The starting design was a nanobody set against a glutaredoxin family protein, with its CDR3 loop lying across a helix and a neighbouring strand. The structures and the outcomes described here were all computed, and none was tested by experiment.

Target: MPNITLTLIGKPSCHLCDDARLVVNDVVAQLHSADSPAIDPGVSRLIVRELSIETDRALFDEYWEQIPVLLINGKVHNFWRIDPVRLTNSLKELL

Starting nanobody: QVQLQESGGGLVQAGGSLRVSCAASGRTLSRWTMAWFRQAPGKEREFLAAMDADGNADYGDSVRGRFTISRDYAKNSVDLQLDGLRPEDTAVYYCAAMLPVYEGYLESYFMYWGQGTQVTVSS

Co-folded model of the target and the binder:
């Protein structure tokens, strides 16, 4: 079964990070419709993780100038601002 | 437009009980995790209890054994039974909902929040 992990890398008190979280939540909520099979435990699983550069030295070293960063299955999807249409399309291709 | 509306708060003597309720409208939340938080003046919001779509409940340490969460999926509602109340339970009690894609119950994971209901416990 395909597992999709979205990783949002940011820090506390970060306005762009908060905006990115809202976009991710909205996209995921539309895909997790009660009437939609796009995100269904029997078909595919989607997990969202949030990580902070303030508590992880490797993340700080790699991403501190680029936050917020969204990874899909470990690969960079976006820096700074997330395009909801592009994210939706990328997730639909994996589902 | 999703709305969560709490009710059932009030004044109660120490040792007493209350039942707070939360009705959701605008979207069916049966596949979402619903939870209760509380906030006393000057303190951060504290997680109390959550129940997922399958009826599995989790409780915060401070309330385990005294509070009981329940859901009515057909009525799109969630309740919290508050037993053995103490003055330190005085707070505004909030209903909230999140997608079942997060691990844990951080305040930022919750997409929808009610406006809260006041519970006051007198000694």

Numbering runs sequentially along each chain, not by an antibody scheme. On the helix, binder L99 covered target V28, A29 and H32, P100 met H32, M111 met N25 and A29, and S108 met R21. Binder V101 lay against target V28, L46 and V48 and made a backbone hydrogen bond with V48, on the strand. Binder Y102 bridged the two elements, hydrogen-bonding to target N25 and resting on V48, while Y109 touched target E50. From CDR1, W32 leaned on target A29. Each trial was compared with the baseline, the best design up to that point.

After R31A in the first trial, the binder showed a predicted loss in affinity relative to the baseline. This CDR1 arginine had only grazed target H32, A34 and P41, yet with alanine the binder could not be placed reliably. Such light contacts do not readily explain the result.

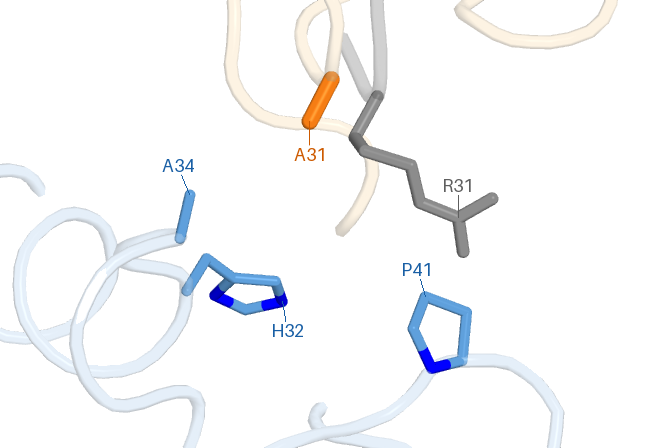
R31A beside target H32, A34 and P41, with the old side chain gray, the new one orange and target residues blue. Here and below, any dashes link polar atoms that lie close in one sampled model; the discussion ignores those that don't recur across predictions.

With R27K, P100A and Y102D in trial 2, predicted binding went down. Binder R27 had brushed target A29, P100 had rested on H32, and Y102 had linked N25 with V48. No dependable pose remained. Trading an aromatic ring for a short acid beside a valine is a plausible cause, but the three changes cannot be separated.

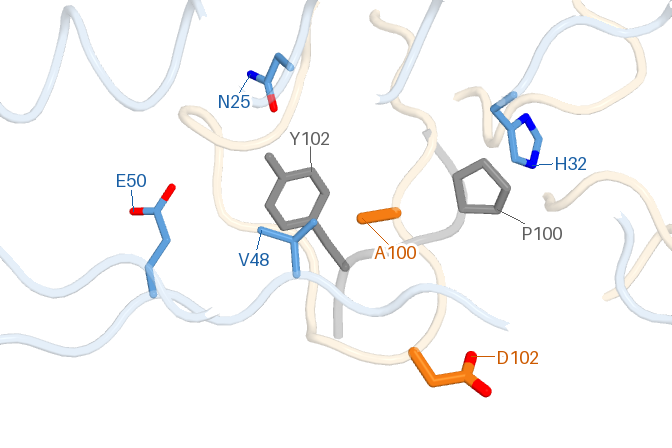
Y102D and P100A laid onto the earlier pose, with target N25, H32, V48 and E50.

Once M111S was introduced in trial 3, the nanobody became a weaker binder in the model. The methionine had lain along the target helix at N25 and A29, and without it the placement was uncertain. Serine is probably too short and polar to cover that surface.

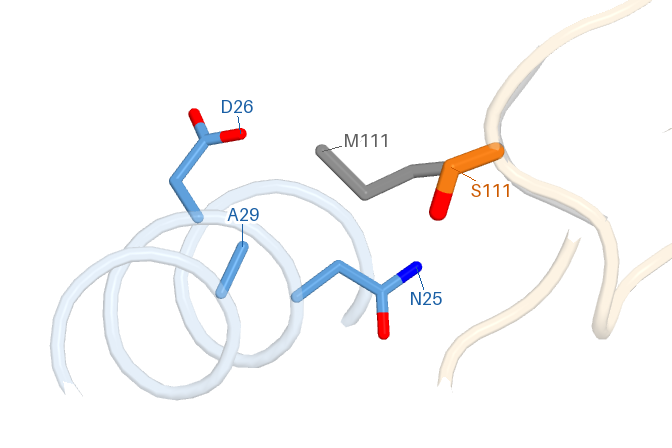
M111S laid onto the earlier pose, with target N25, D26 and A29.

Trial 4 combined R31Q and Y109L, and computed affinity fell below the baseline's. The changes removed the arginine near target H32 and the aromatic ring against target E50, leaving no clear binding position. Either could have been responsible.

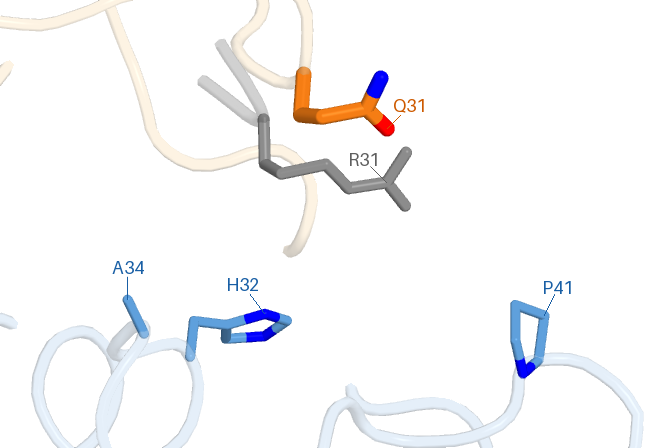
R31Q with target H32, A34 and P41.

With V101I, Y102L and Y109W in trial 5, binding was predicted to go down. All three residues had touched the target strand, at L46, V48 or E50, and the variant found no settled pose. Keeping them hydrophobic was not enough. Leucine cannot make tyrosine's hydrogen bond to target N25, and the other two side chains grew, so lost bonding and crowding are both possible.

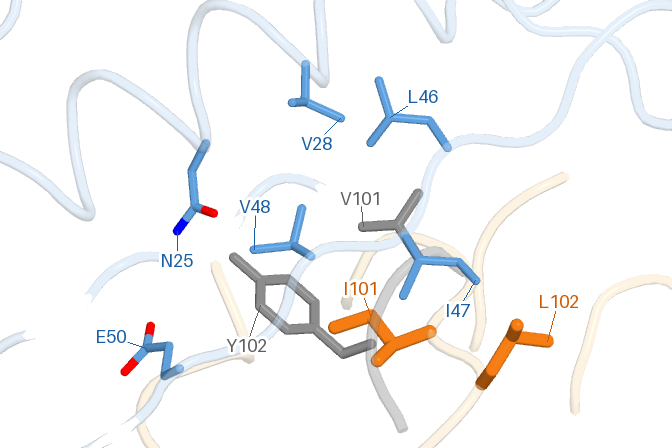
V101I and Y102L laid onto the earlier pose, with target N25, V28, L46, I47, V48 and E50.

Once L99R and P100E were introduced in trial 6, the design was expected to bind more weakly. Two nonpolar residues over the helix patch of target V28, A29 and H32 had become charged, and the pose was no longer reliable. Charges are costly to withdraw from water without a partner.

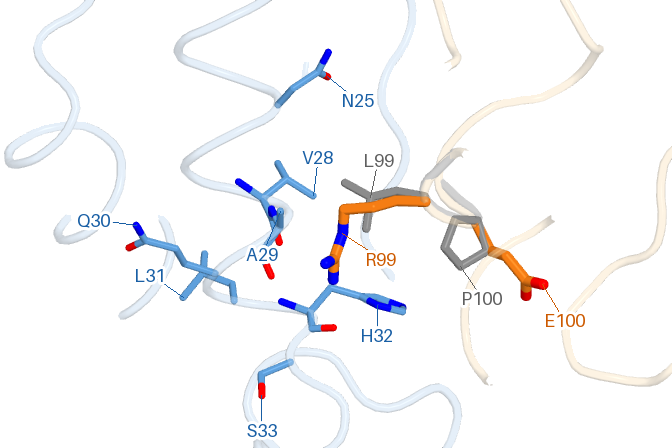
L99R and P100E laid onto the earlier pose, with target N25 and V28 through S33.

Trial 7 made L99R alone, and the binder showed a predicted loss in affinity. The arginine was thus sufficient to unsettle the complex. The patch that leucine had covered, around target V28 and A29, probably offers nothing to compensate a long, positive side chain.

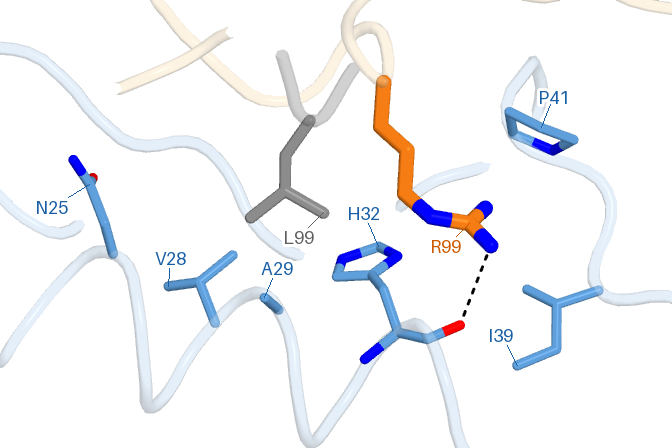
L99R with target N25, V28, A29, H32, I39 and P41.

With Y102G in trial 8, modelled binding went down. Glycine has no side chain to bond with target N25 or cover V48, and it makes a loop more flexible. Either effect could explain why the binder had no well-defined position.

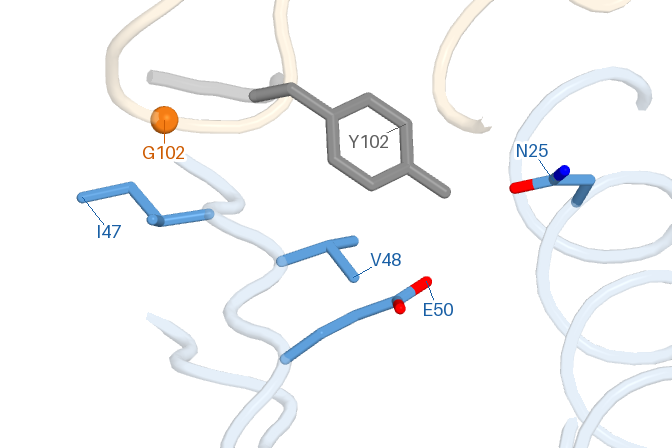
Y102G laid onto the earlier pose, with target N25, I47, V48 and E50.

Once Y102E was introduced in trial 9, the nanobody became a weaker binder by prediction, again without a trustworthy pose. Glutamate can accept a hydrogen bond, but it is a poor cover for target V48 and would bring negative charge near target E50. The site seems to need tyrosine's ring together with its polar tip.

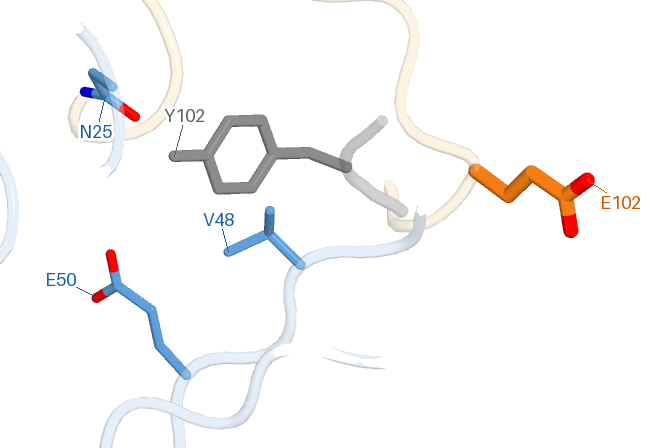
Y102E laid onto the earlier pose, with target N25, V48 and E50.

After A53S and S108H in trial 10, the binder showed a large predicted gain in affinity, and both changes were carried forward. Position 53, in CDR2, had no lasting target contact before or after. H108 kept the serine's contact with target R21, and added a hydrogen bond to E50 and another from its backbone to N25. The pose also shifted. Binder E103 formed a backbone hydrogen bond with target V48 and lay against R49, W32 moved from target A29 to H32, and V101 gave up its packing on V28 and V48. The contacts point to the histidine, although neither change was tried alone.

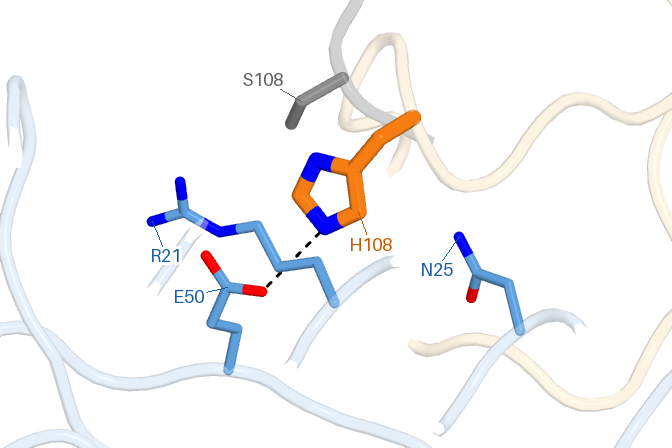
S108H with target R21, N25 and E50.

With R27L in trial 11, predicted binding went up, and the leucine joined the baseline. The arginine had only skimmed target H32, the leucine made no persistent contact, and binder W32 also lost touch with H32. The contacts do not explain this gain.

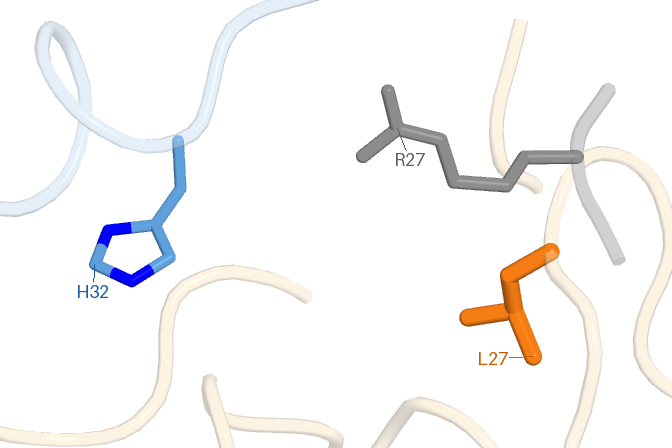
R27L with target H32.

Once L99P and H108W were introduced in trial 12, the design became a much weaker binder in the model. L99 had covered target V28 and H32, while H108 had engaged R21, N25 and E50. The variant could not be placed with any certainty. Proline restricts the backbone and tryptophan needs room, so together they may have been hard to accommodate in this baseline.

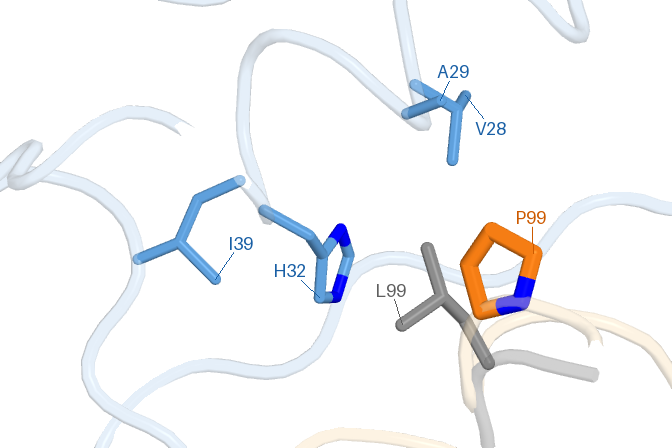
L99P with target V28, A29, H32 and I39.

After R31T in trial 13, the binder showed a large predicted loss in affinity. The arginine's faint contact with target P41 disappeared, and binder Y109 came to rest on target E50. Those small differences do not account for the size of the loss, but shortening this side chain had again proved costly.

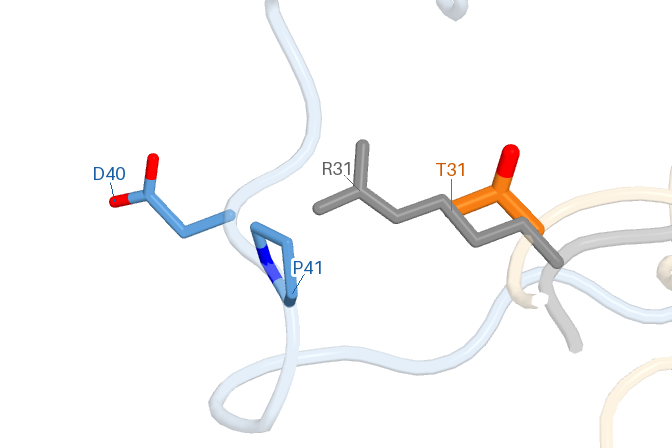
R31T with target D40 and P41.

With W32Y, L99P and H108W in trial 14, predicted binding went up sharply, and all three changes were kept. Binder Y32 reached target H32, where the tryptophan had no steady contact, and P99 covered V28 and H32 as leucine had. W108 retained the hydrogen bonds to target N25 and E50 and spread its larger ring over L8, R21, V24, N25 and E50, between helix and sheet. Binder R31 now lay against target H32 and hydrogen-bonded with it, while the packing of E103 on target I47 and of L106 on E50 was lost.

Only W32Y separated this design from that of trial 12, so it made the difference in this combination. The smaller ring may have let CDR1 settle around target H32. A change's value can depend heavily on the changes that accompany it.

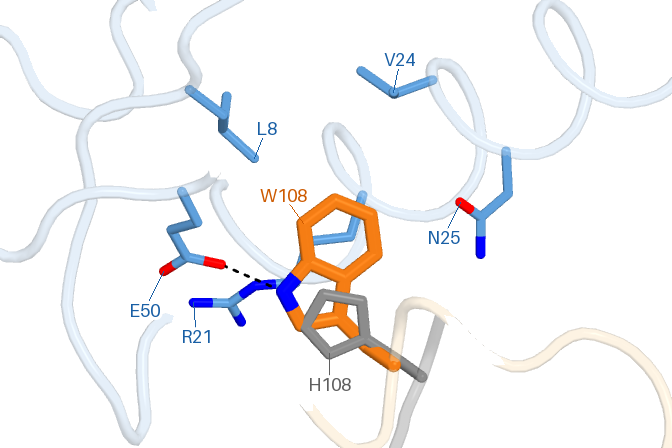
H108W with target L8, R21, V24, N25 and E50.

Once W108S was introduced in trial 15, the nanobody was expected to bind far more weakly. Serine kept the backbone hydrogen bond to target N25 but lost the bond to E50 and all the ring's packing. The pose shifted, and binder R31 left target H32. New hydrogen bonds from binder Y32 to the target backbone at H32 and A34 did not compensate. This single change supports a major role for the large ring at 108.

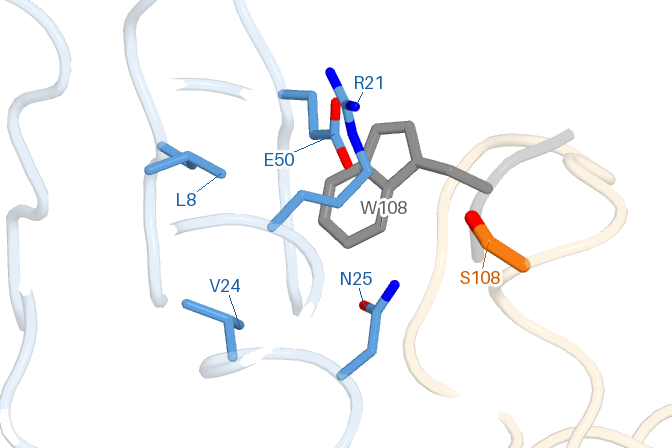
W108S with target L8, R21, V24, N25 and E50.

After R31Y and E103I in trial 16, computed affinity fell far below the baseline's. Tyrosine kept none of the arginine's contacts with target H32 and P41. Isoleucine still touched target R49, but could not form the glutamate's salt bridge with it, and the backbone bond to V48 was lost too. The pose moved, and binder Y102 lost its hydrogen bond to target N25. Polar contacts had gone at both changed sites, so neither can take the blame alone.

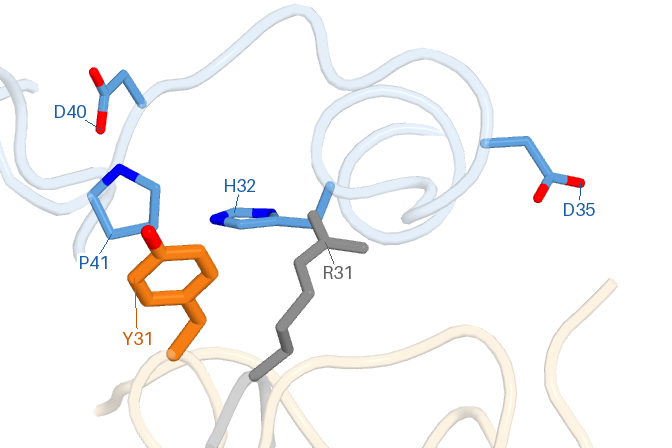
R31Y with target H32, D35, D40 and P41.

With S30Y, Y102H and M111Y in trial 17, predicted binding went down steeply, and no convincing pose remained. Binder S30 had been just within reach of target P41, Y102 had engaged N25, V28 and V48, and M111 had fitted against N25, V28 and A29. Histidine may be too short to span the tyrosine's contacts, and a rigid ring may fit the helix less well than flexible methionine, but the changes were not tested separately.

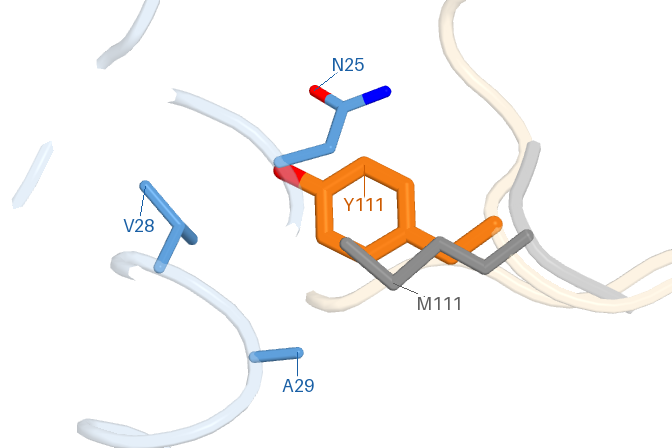
M111Y with target N25, V28 and A29.

The best design overall was that of trial 14, carrying R27L, W32Y, A53S, L99P and S108W relative to the start. It was predicted to bind far better than the starting nanobody, with a confidently modelled interface in which S53 also touched target P41.

Final nanobody: QVQLQESGGGLVQAGGSLRVSCAASGLTLSRYTMAWFRQAPGKEREFLAAMDSDGNADYGDSVRGRFTISRDYAKNSVDLQLDGLRPEDTAVYYCAAMPPVYEGYLEWYFMYWGQGTQVTVSS

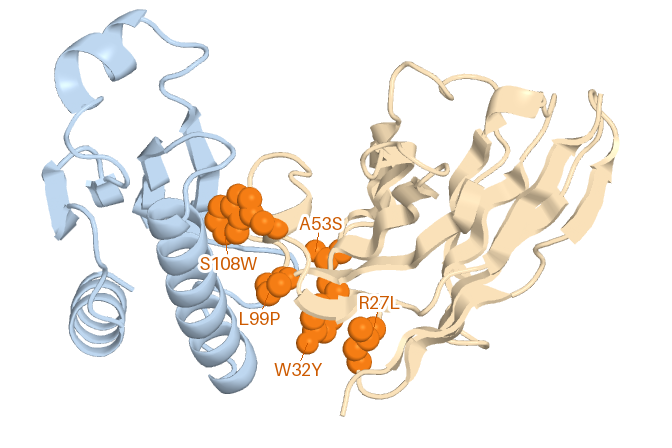
The final complex, with the target pale blue, the binder pale orange and the side chains that differ from the start as orange spheres.

For this target, the predictions favor a CDR3 that grips helix and strand together. Binder position 108 calls for a large aromatic residue able to cover target L8, R21 and V24 and hydrogen-bond to E50. The helix face from target N25 to H32 suits nonpolar residues at 99 and 100, methionine at 111, and tyrosine at 102 to link N25 with V48. Along the strand, V101 and E103 supply backbone bonds to target V48, with the acid at 103 pairing with R49. In CDR1, the models favor arginine at 31 and tyrosine at 32 around target H32, and leucine over arginine at 27. They argue against arginine at 99, against serine at 108 or 111, against replacing R31 or Y102, and against combining P99 with W108 while position 32 is still tryptophan.